A nanobody against a bacterial heavy-metal-associated domain

The site considered here, on a bacterial heavy-metal-associated domain-containing protein, poses a problem of mixed chemistry. A loop and helix carrying nonpolar and sulfur-containing side chains lie beside a short strand with polar and acidic groups. Nonpolar surface gains from being covered, whereas a polar group that loses its water needs another partner, and a binder must reconcile the two demands.

Target sequence: MKKNLLILILFFSSVFSQDSNLEVEKDQLVVEVSGMVCAMCAFGIQEGLSELSFLNEKAYKDDGINIDLDTQMIYIPIDLSKKIDEWEAIQIINDAGYDTVAIYTNFDGNKIEKKTIPKLVG

Starting nanobody: QVQLQESGGGSVQAGGSLRLSCVASGSDFSKLSFDWYRQAPGKQRELVAGISSRGAAGYGDFVKGRFTISRDNAKNTVYLQMDSLKPEDTAVYYCAAFSGRYIRIEDLYWGHGTQVTVSS

This is the structural model for those sequences.
């Protein structure tokens, strides 16, 4: 035995809260909503969001607007060459009858940014 | 391929109750989400209720607490309990199923429908 090294392993209580498998691409706007529990709900929102001024029309044509009913997340393909007006998406979702909880972006490609959306007062 | 069979429709007096059932086969039931839709003659198909694979439920505005959607994964069955029925609830009721995180109308599986008739 060339080396007898006793390594004292300290237990660090590292609480990495991996609370999400959420992935946000650079060219995505991800919107967290509430009350979206049915296919008809999703279709209505998809139809409204298809008119977004900053929609990536090629990605939309190829893959649509992905919606996850279990996590309440809407994955919007965006065109980074256009002005990204997040409030346009929020208004469409609110007009469809659903609350917007948060918006997630990754414009730098290195960091997911979260914006919590306050409830609108009637 | 998911196959859906509705049952429990029929005729009932206003104020009565019916329980619709939708039995699913051909896929892992626990991973499916389900909607109930209805369509009256000359009207568009409209959402009645939906239930996610995790059991979260939602309802169309006209339901106003009168209907309850539920699921029994052991029986591969989704239920729609309809109470306080009104003549305007008269329609064919359809069960629909879907899976996954990418939802398109062409990806829904549809049952054949069951007639509900509510007389005044």
């Amino acid at each position: 035995m060339k080396k007898n090294l006793l390594i004292l392993i300290l237990f660090f209580s590292s609480v990495f809260s991996q609370d999400s498998n959420l992935e946000v691409e650079k060219d995505q706007l991800v919107v967290e909503v509430s009350g979206m529990v049915c296919a008809m709900c999703a279709f209505g929102i998809q139809e409204g969001l298809s008119e977004l001024s900053f929609l990536n029309e090629k990605a939309y044509k190829d893959d649509g607007i992905n919606i996850d009913l279990d996590t309440q997340m809407i994955y919007i393909p965006i065109d980074l060459s256009k002005k990204i007006d997040e409030w346009e998406a929020i208004q469409i979702i609110n007009d469809a009858g659903y609350d917007t909880v948060a918006i997630y972006t990754n414009f730098d490609g290195n960091k997911i940014e979260k914006k919590t959306i306050p409830k609108l007062v009637g | 391929q998911v196959q859906l069979q509705e049952s429990g429709g029929g005729s009932v007096q206003a104020g009565g109750s019916l329980r619709l059932s939708c039995v699913a086969s051909g896929s892992d039931f626990s991973k499916l989400s389900f909607d109930w839709y209805r369509q009256a003659p000359g009207k568009q198909r409209e959402l009645v209720a939906g239930i996610s694979s995790r059991g979260a439920a939602g309802y169309g505005d006209f339901v106003k607490g009168r209907f309850t959607i539920s699921r029994d994964n052991a029986k591969n069955t989704v239920y729609l309990q309809m109470d306080s029925l009104k003549p305007e609830d008269t329609a064919v009721y359809y069960c629909a199923a879907f899976s996954g995180r990418y939802i398109r109308i062409e990806d829904l599986y549809w049952g054949h429908g069951t007639q509900v008739t509510v007389s005044s």

All structures and outcomes here are computed by a model that predicts structure, and none is measured at the bench. Residues are numbered sequentially along each chain, without an antibody numbering scheme. Each mutant is compared with its parent, the best design up to that point, and substitutions are always in the nanobody. The first parent cannot be placed on the target with any confidence.

1. The first mutant has proline in place of Ile103, a CDR3 residue with no assignable contacts. It comes out behind in the prediction. Its position on the target remains uncertain, so contacts cannot explain the loss.

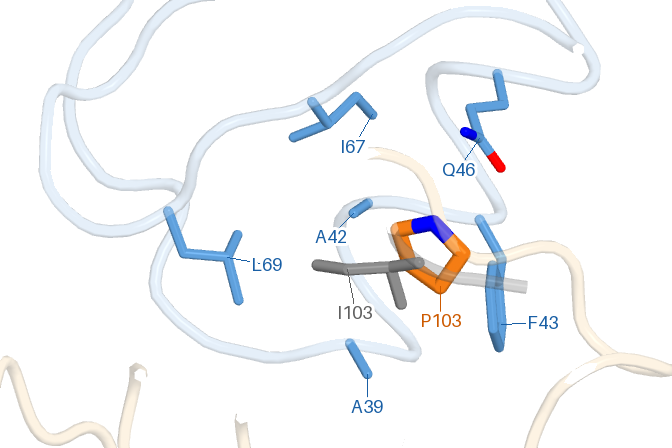
Proline in place of Ile103, with target Ala39, Ala42, Phe43, Gln46, Ile67 and Leu69; in the close-ups the old side chain is gray, the new one orange and the target's residues blue. The close-ups each come from a single predicted structure, whose polar contacts are dashed; the description keeps to bonds found in a majority of the models.

2. Lysine is tried in place of Phe98, another CDR3 residue whose partners are unknown. Computed binding goes down. No reliable arrangement emerges, though exchanging an aromatic ring for a flexible, charged chain may give up useful nonpolar surface.

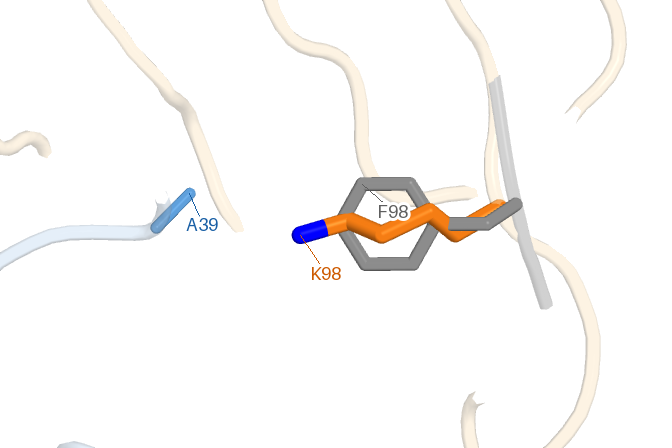
Lysine in place of Phe98, with target Ala39 and the old binder laid onto the new pose.

3. Serine takes the place of the same Phe98. This mutant is inferior by the score, and its placement is still unsettled. A small, uncharged residue serves no better than the parent's ring.

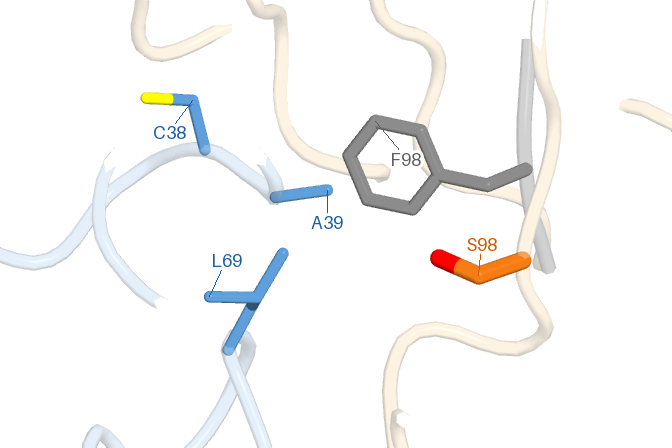
Serine in place of Phe98, with target Cys38, Ala39 and Leu69.

4. Methionine in place of Phe98 is combined with phenylalanine in place of Gly58, in CDR2; neither old residue has known contacts. The pair comes out behind in the prediction. With no dependable model of the complex, the loss cannot be assigned to either.

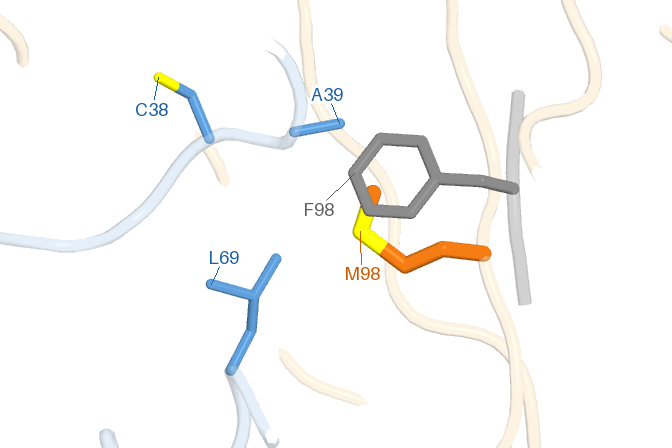
Methionine in place of Phe98, with target Cys38, Ala39 and Leu69.

5. Asparagine stands in place of Phe98. Computed binding falls, and the docking stays uncertain. Since every replacement so far has been unfavorable, the size and nonpolar character of the ring probably matter.

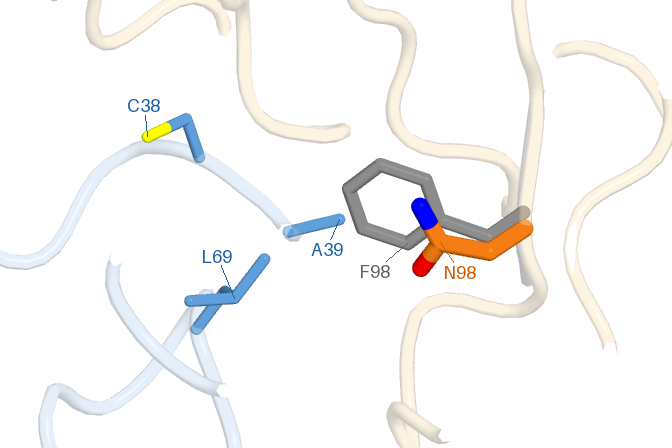
Asparagine in place of Phe98, with target Cys38, Ala39 and Leu69.

6. Valine in place of Ile105 shortens a CDR3 side chain that has no established partner. The mutant is about level by the score and no more securely placed. The substitution preserves a branched hydrocarbon, which may be why so little changes.

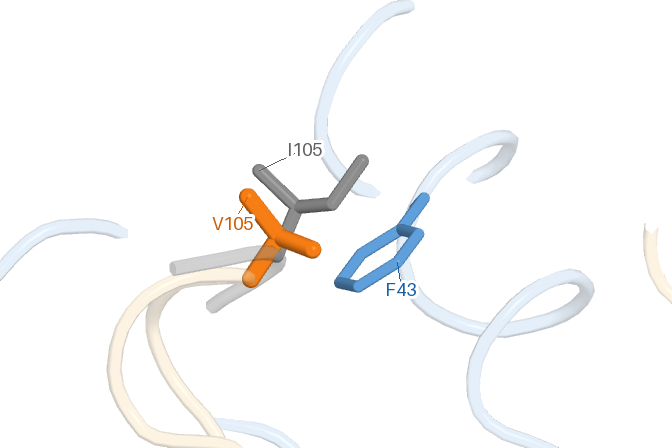
Valine in place of Ile105, with target Phe43.

7. CDR3 receives proline in place of Gly100 and asparagine in place of Tyr102, neither of which has defined contacts. The mutant comes out ahead in the prediction and becomes the parent. A credible complex now appears. Pro100 rests against target Asp70 and forms a main-chain hydrogen bond with Leu69. Asn102 pairs main chain to main chain with target Ile67, and its backbone also bonds to Asn66. CDR3 thus runs along the target's strand, and proline may help by restricting a loop that glycine leaves flexible, although the substitutions are not tested separately.

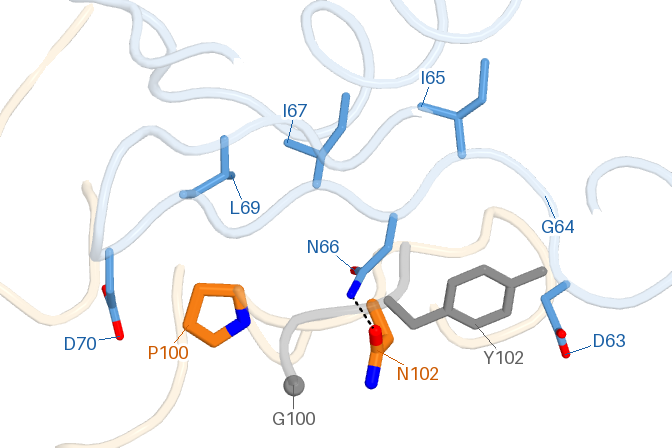
Asparagine in place of Tyr102 and proline in place of Gly100, with the target stretch from Asp63 to Asp70.

8. Proline in place of Ile103 is tried on this parent, where the isoleucine lies against target Phe43 and Leu69 and its backbone hydrogen-bonds to Gln46. Computed binding goes up, and the substitution is kept. Pro103 only grazes target Ala42, Phe43, Gln46, Ile67 and Leu69. Next door, the nanobody's Asn102 loses its backbone bond to Asn66 but gains a side-chain bond to the backbone of Ile67. The benefit probably lies in loop shape. The same substitution loses in mutant 1, so its value depends on its surroundings.

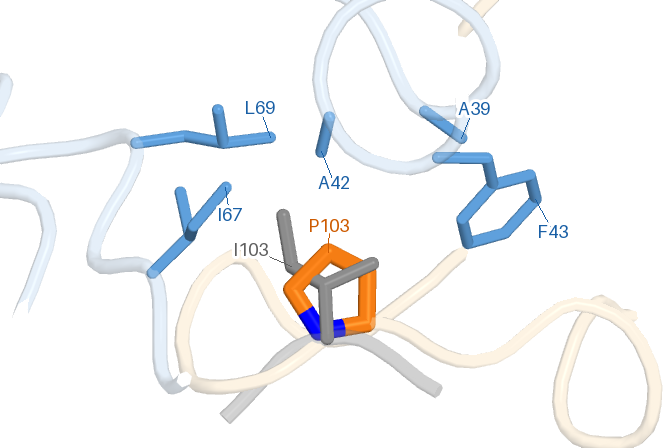
Proline in place of Ile103, with target Ala39, Ala42, Phe43, Ile67 and Leu69.

9. This mutant has glycine in place of Asn102, which leans on target Asn66 and bonds to Ile67, and isoleucine in place of the lightly touching Pro103. It is inferior by the score. Ile103 recovers its former contacts, Gly102 makes backbone bonds to Asn66 and Ile67, and the nanobody's Arg101 settles against target Asp68. The side-chain bond to Ile67 is gone, however, and both substitutions plausibly loosen the loop.

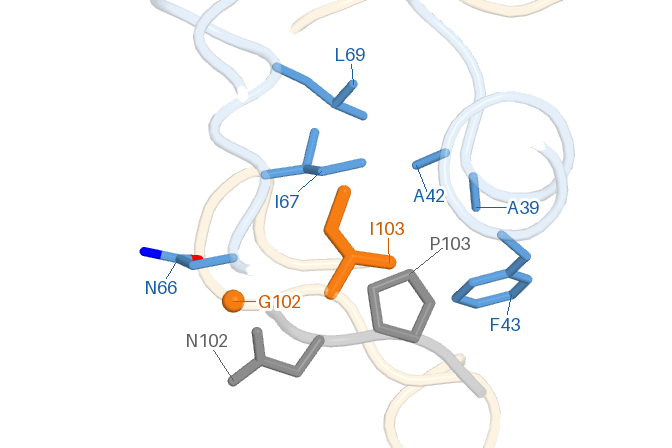
Isoleucine in place of Pro103 and glycine in place of Asn102, with target Ala39, Ala42, Phe43, Asn66, Ile67 and Leu69.

10. Tyrosine in place of Phe98 accompanies threonine in place of Pro103. In the parent, Phe98 covers target Cys38, Ala39 and Leu69, while Pro103 skims the helix and strand. Computed binding goes down sharply, and the complex loses its defined arrangement. Each substitution brings a hydroxyl toward largely nonpolar surface, and threonine also removes the proline's constraint; either could be responsible.

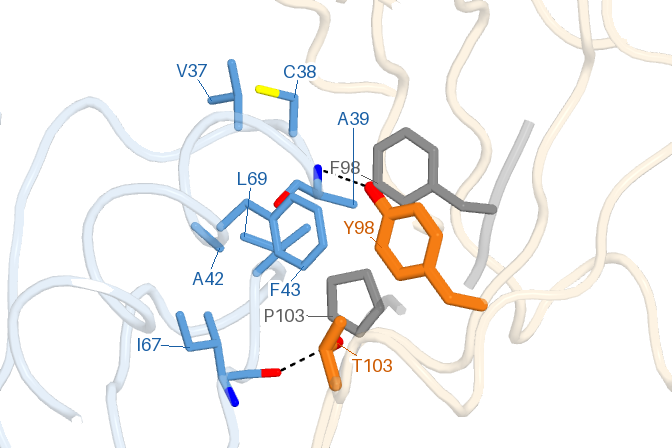
Tyrosine in place of Phe98 and threonine in place of Pro103, with target Val37, Cys38, Ala39, Ala42, Phe43, Ile67 and Leu69.

11. Isoleucine is put in place of Ala57, a CDR2 residue just brushing target Val37, and methionine in place of Pro103, with its light contacts. The mutant comes out behind in the prediction. Ile57 gets no firmer hold on Val37. Met103 packs against target Ala39, Ala42, Phe43 and Leu69, but the nanobody's Phe98 loses Cys38, and its Asn102 loses both the contact with Asn66 and the main-chain pairing with Ile67. The longer side chain may win its packing by displacing its neighbors.

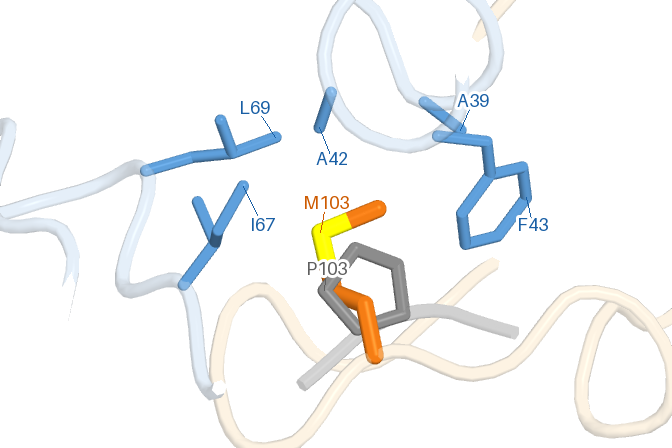
Methionine in place of Pro103, with target Ala39, Ala42, Phe43, Ile67 and Leu69.

12. Arginine in place of Ala56, which is at the fringe of target Val37, is paired with tyrosine in place of Asn102, the partner of Asn66 and Ile67. Computed binding is essentially unchanged, and the parent stays. Arg56 reaches Val37, while Tyr102 lies on Asn66 and Ile67, keeping the main-chain pairing but not the side-chain bond. The nanobody's Arg101 and Pro103 gain packing on target Asp68 and Phe43, respectively. Added packing may offset the lost bond, and asparagine appears not to be essential at 102.

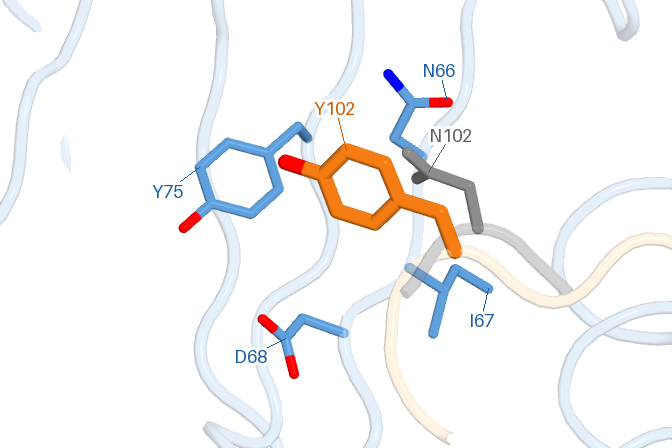
Tyrosine in place of Asn102, with target Asn66, Ile67, Asp68 and Tyr75.

13. Asparagine is introduced in place of Gly58, which scarcely meets target Val37. The mutant is superior by the score and becomes the parent. Asn58 packs against Val37, so a modest side chain probably fills space that glycine leaves empty.

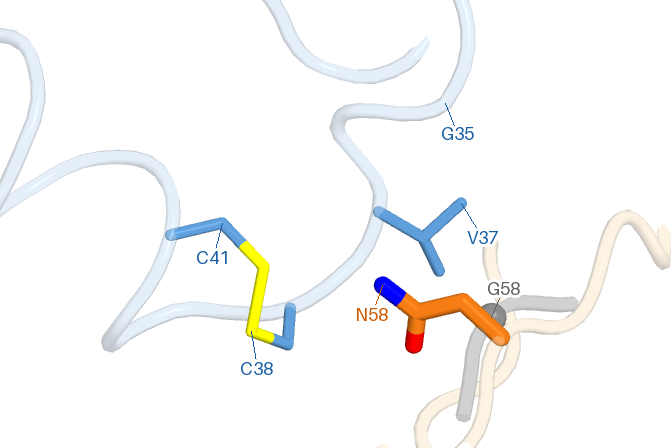
Asparagine in place of Gly58, with target Gly35, Val37, Cys38 and Cys41.

14. Aspartate in place of Arg54 reverses the charge of a CDR2 residue that lies against target Asp70 and hydrogen-bonds to its backbone. The prediction is about even, and the substitution is not retained. Asp54 has no lasting contact, but the nanobody's Asn102 gains a hydrogen bond to target Asn66, and its Arg104 one to the backbone of Ile65. Either these compensate or the arginine contributes little.

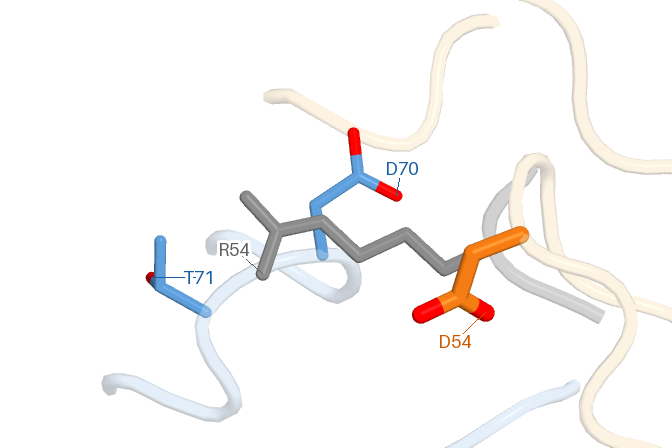
Aspartate in place of Arg54, with target Asp70 and Thr71.

15. Asparagine in place of Ala56, at the margin of target Val37, comes with glycine in place of Asn58, which sits against that valine. Computed binding goes down. Both new residues only graze Val37. In keeping with mutant 13, the likely cost is the packing at 58, which an asparagine at 56 does not replace.

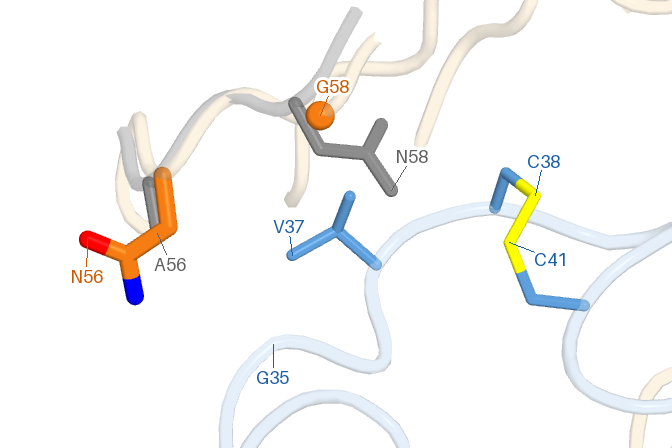
Glycine in place of Asn58 and asparagine in place of Ala56, with target Gly35, Val37, Cys38 and Cys41.

16. The next mutant carries leucine in place of Arg54, the partner of target Asp70, and glutamine in place of Arg101, which forms a salt bridge with target Asp68. It comes out ahead in the prediction, and both substitutions are carried forward. Leu54 keeps the packing on Asp70, and Gln101 hydrogen-bonds to that residue. An exposed salt bridge often yields little because water competes for both charges, which may explain why this one is dispensable. The individual contributions are unresolved.

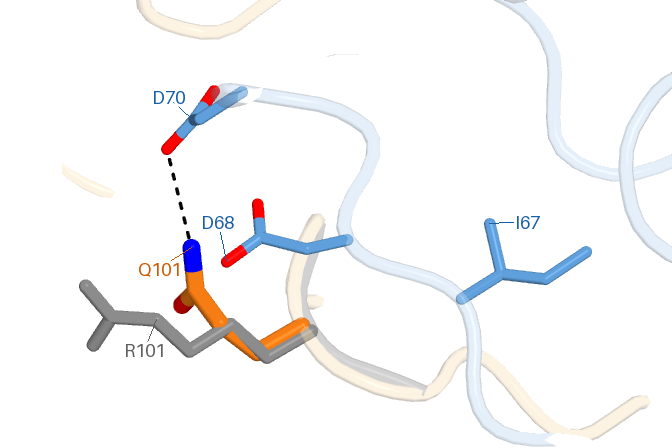
Glutamine in place of Arg101, with target Ile67, Asp68 and Asp70.

17. Glycine in place of Ser52, a CDR2 residue barely reaching target Val37, is joined by proline in place of Ile105, which rests on target Phe43. The mutant is superior by the score and is adopted. The new residues make the same contacts as the old, so contacts do not explain the gain. Further stiffening of CDR3 is possible, as is an adjustment of CDR2.

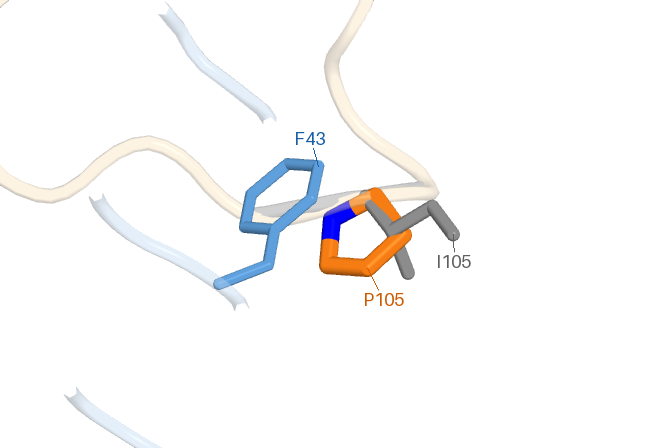
Proline in place of Ile105, with target Phe43.

Mutant 17 is the best design overall, far ahead of the start in the prediction and with a confidently modelled interface. It carries Gly52, Leu54, Asn58, Pro100, Gln101, Asn102, Pro103 and Pro105.

Final nanobody: QVQLQESGGGSVQAGGSLRLSCVASGSDFSKLSFDWYRQAPGKQRELVAGIGSLGAANYGDFVKGRFTISRDNAKNTVYLQMDSLKPEDTAVYYCAAFSPQNPRPEDLYWGHGTQVTVSS

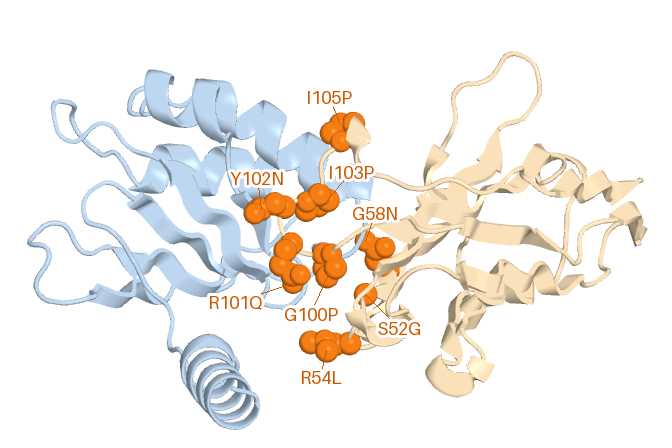
The whole final complex, with the target pale blue, the binder pale orange and the side chains that differ from the start as orange spheres.

The predictions favor a CDR3 that pairs its backbone with target Ile67 and Leu69 and appears to be held in shape by prolines. Pro100 and Asn102 make that pairing, and Arg104 adds hydrogen bonds to target Asn66 and the backbone of Asp63. The nonpolar face is best met by hydrocarbon: Phe98 on target Cys38, Ala39 and Leu69, Pro105 on Phe43, and Leu108 on Ala39 and Phe43.

Around this core, the nanobody's unchanged Asp35 and Tyr37 bond to the backbone of target Ala39 and Met40, respectively, and its Leu47 covers Cys38. Target Val37 is suited by a modest side chain at 58. Target Asp70 is served by neutral partners, with hydrogen bonds from Ser53 and Gln101 and packing from Leu54, so positive charge at 54 and 101 seems unnecessary.

The predictions argue against replacing Phe98, against glycine at 58, and against giving up Pro103 once the strand pairing is in place. They also disfavor designs that gain local packing while losing that pairing.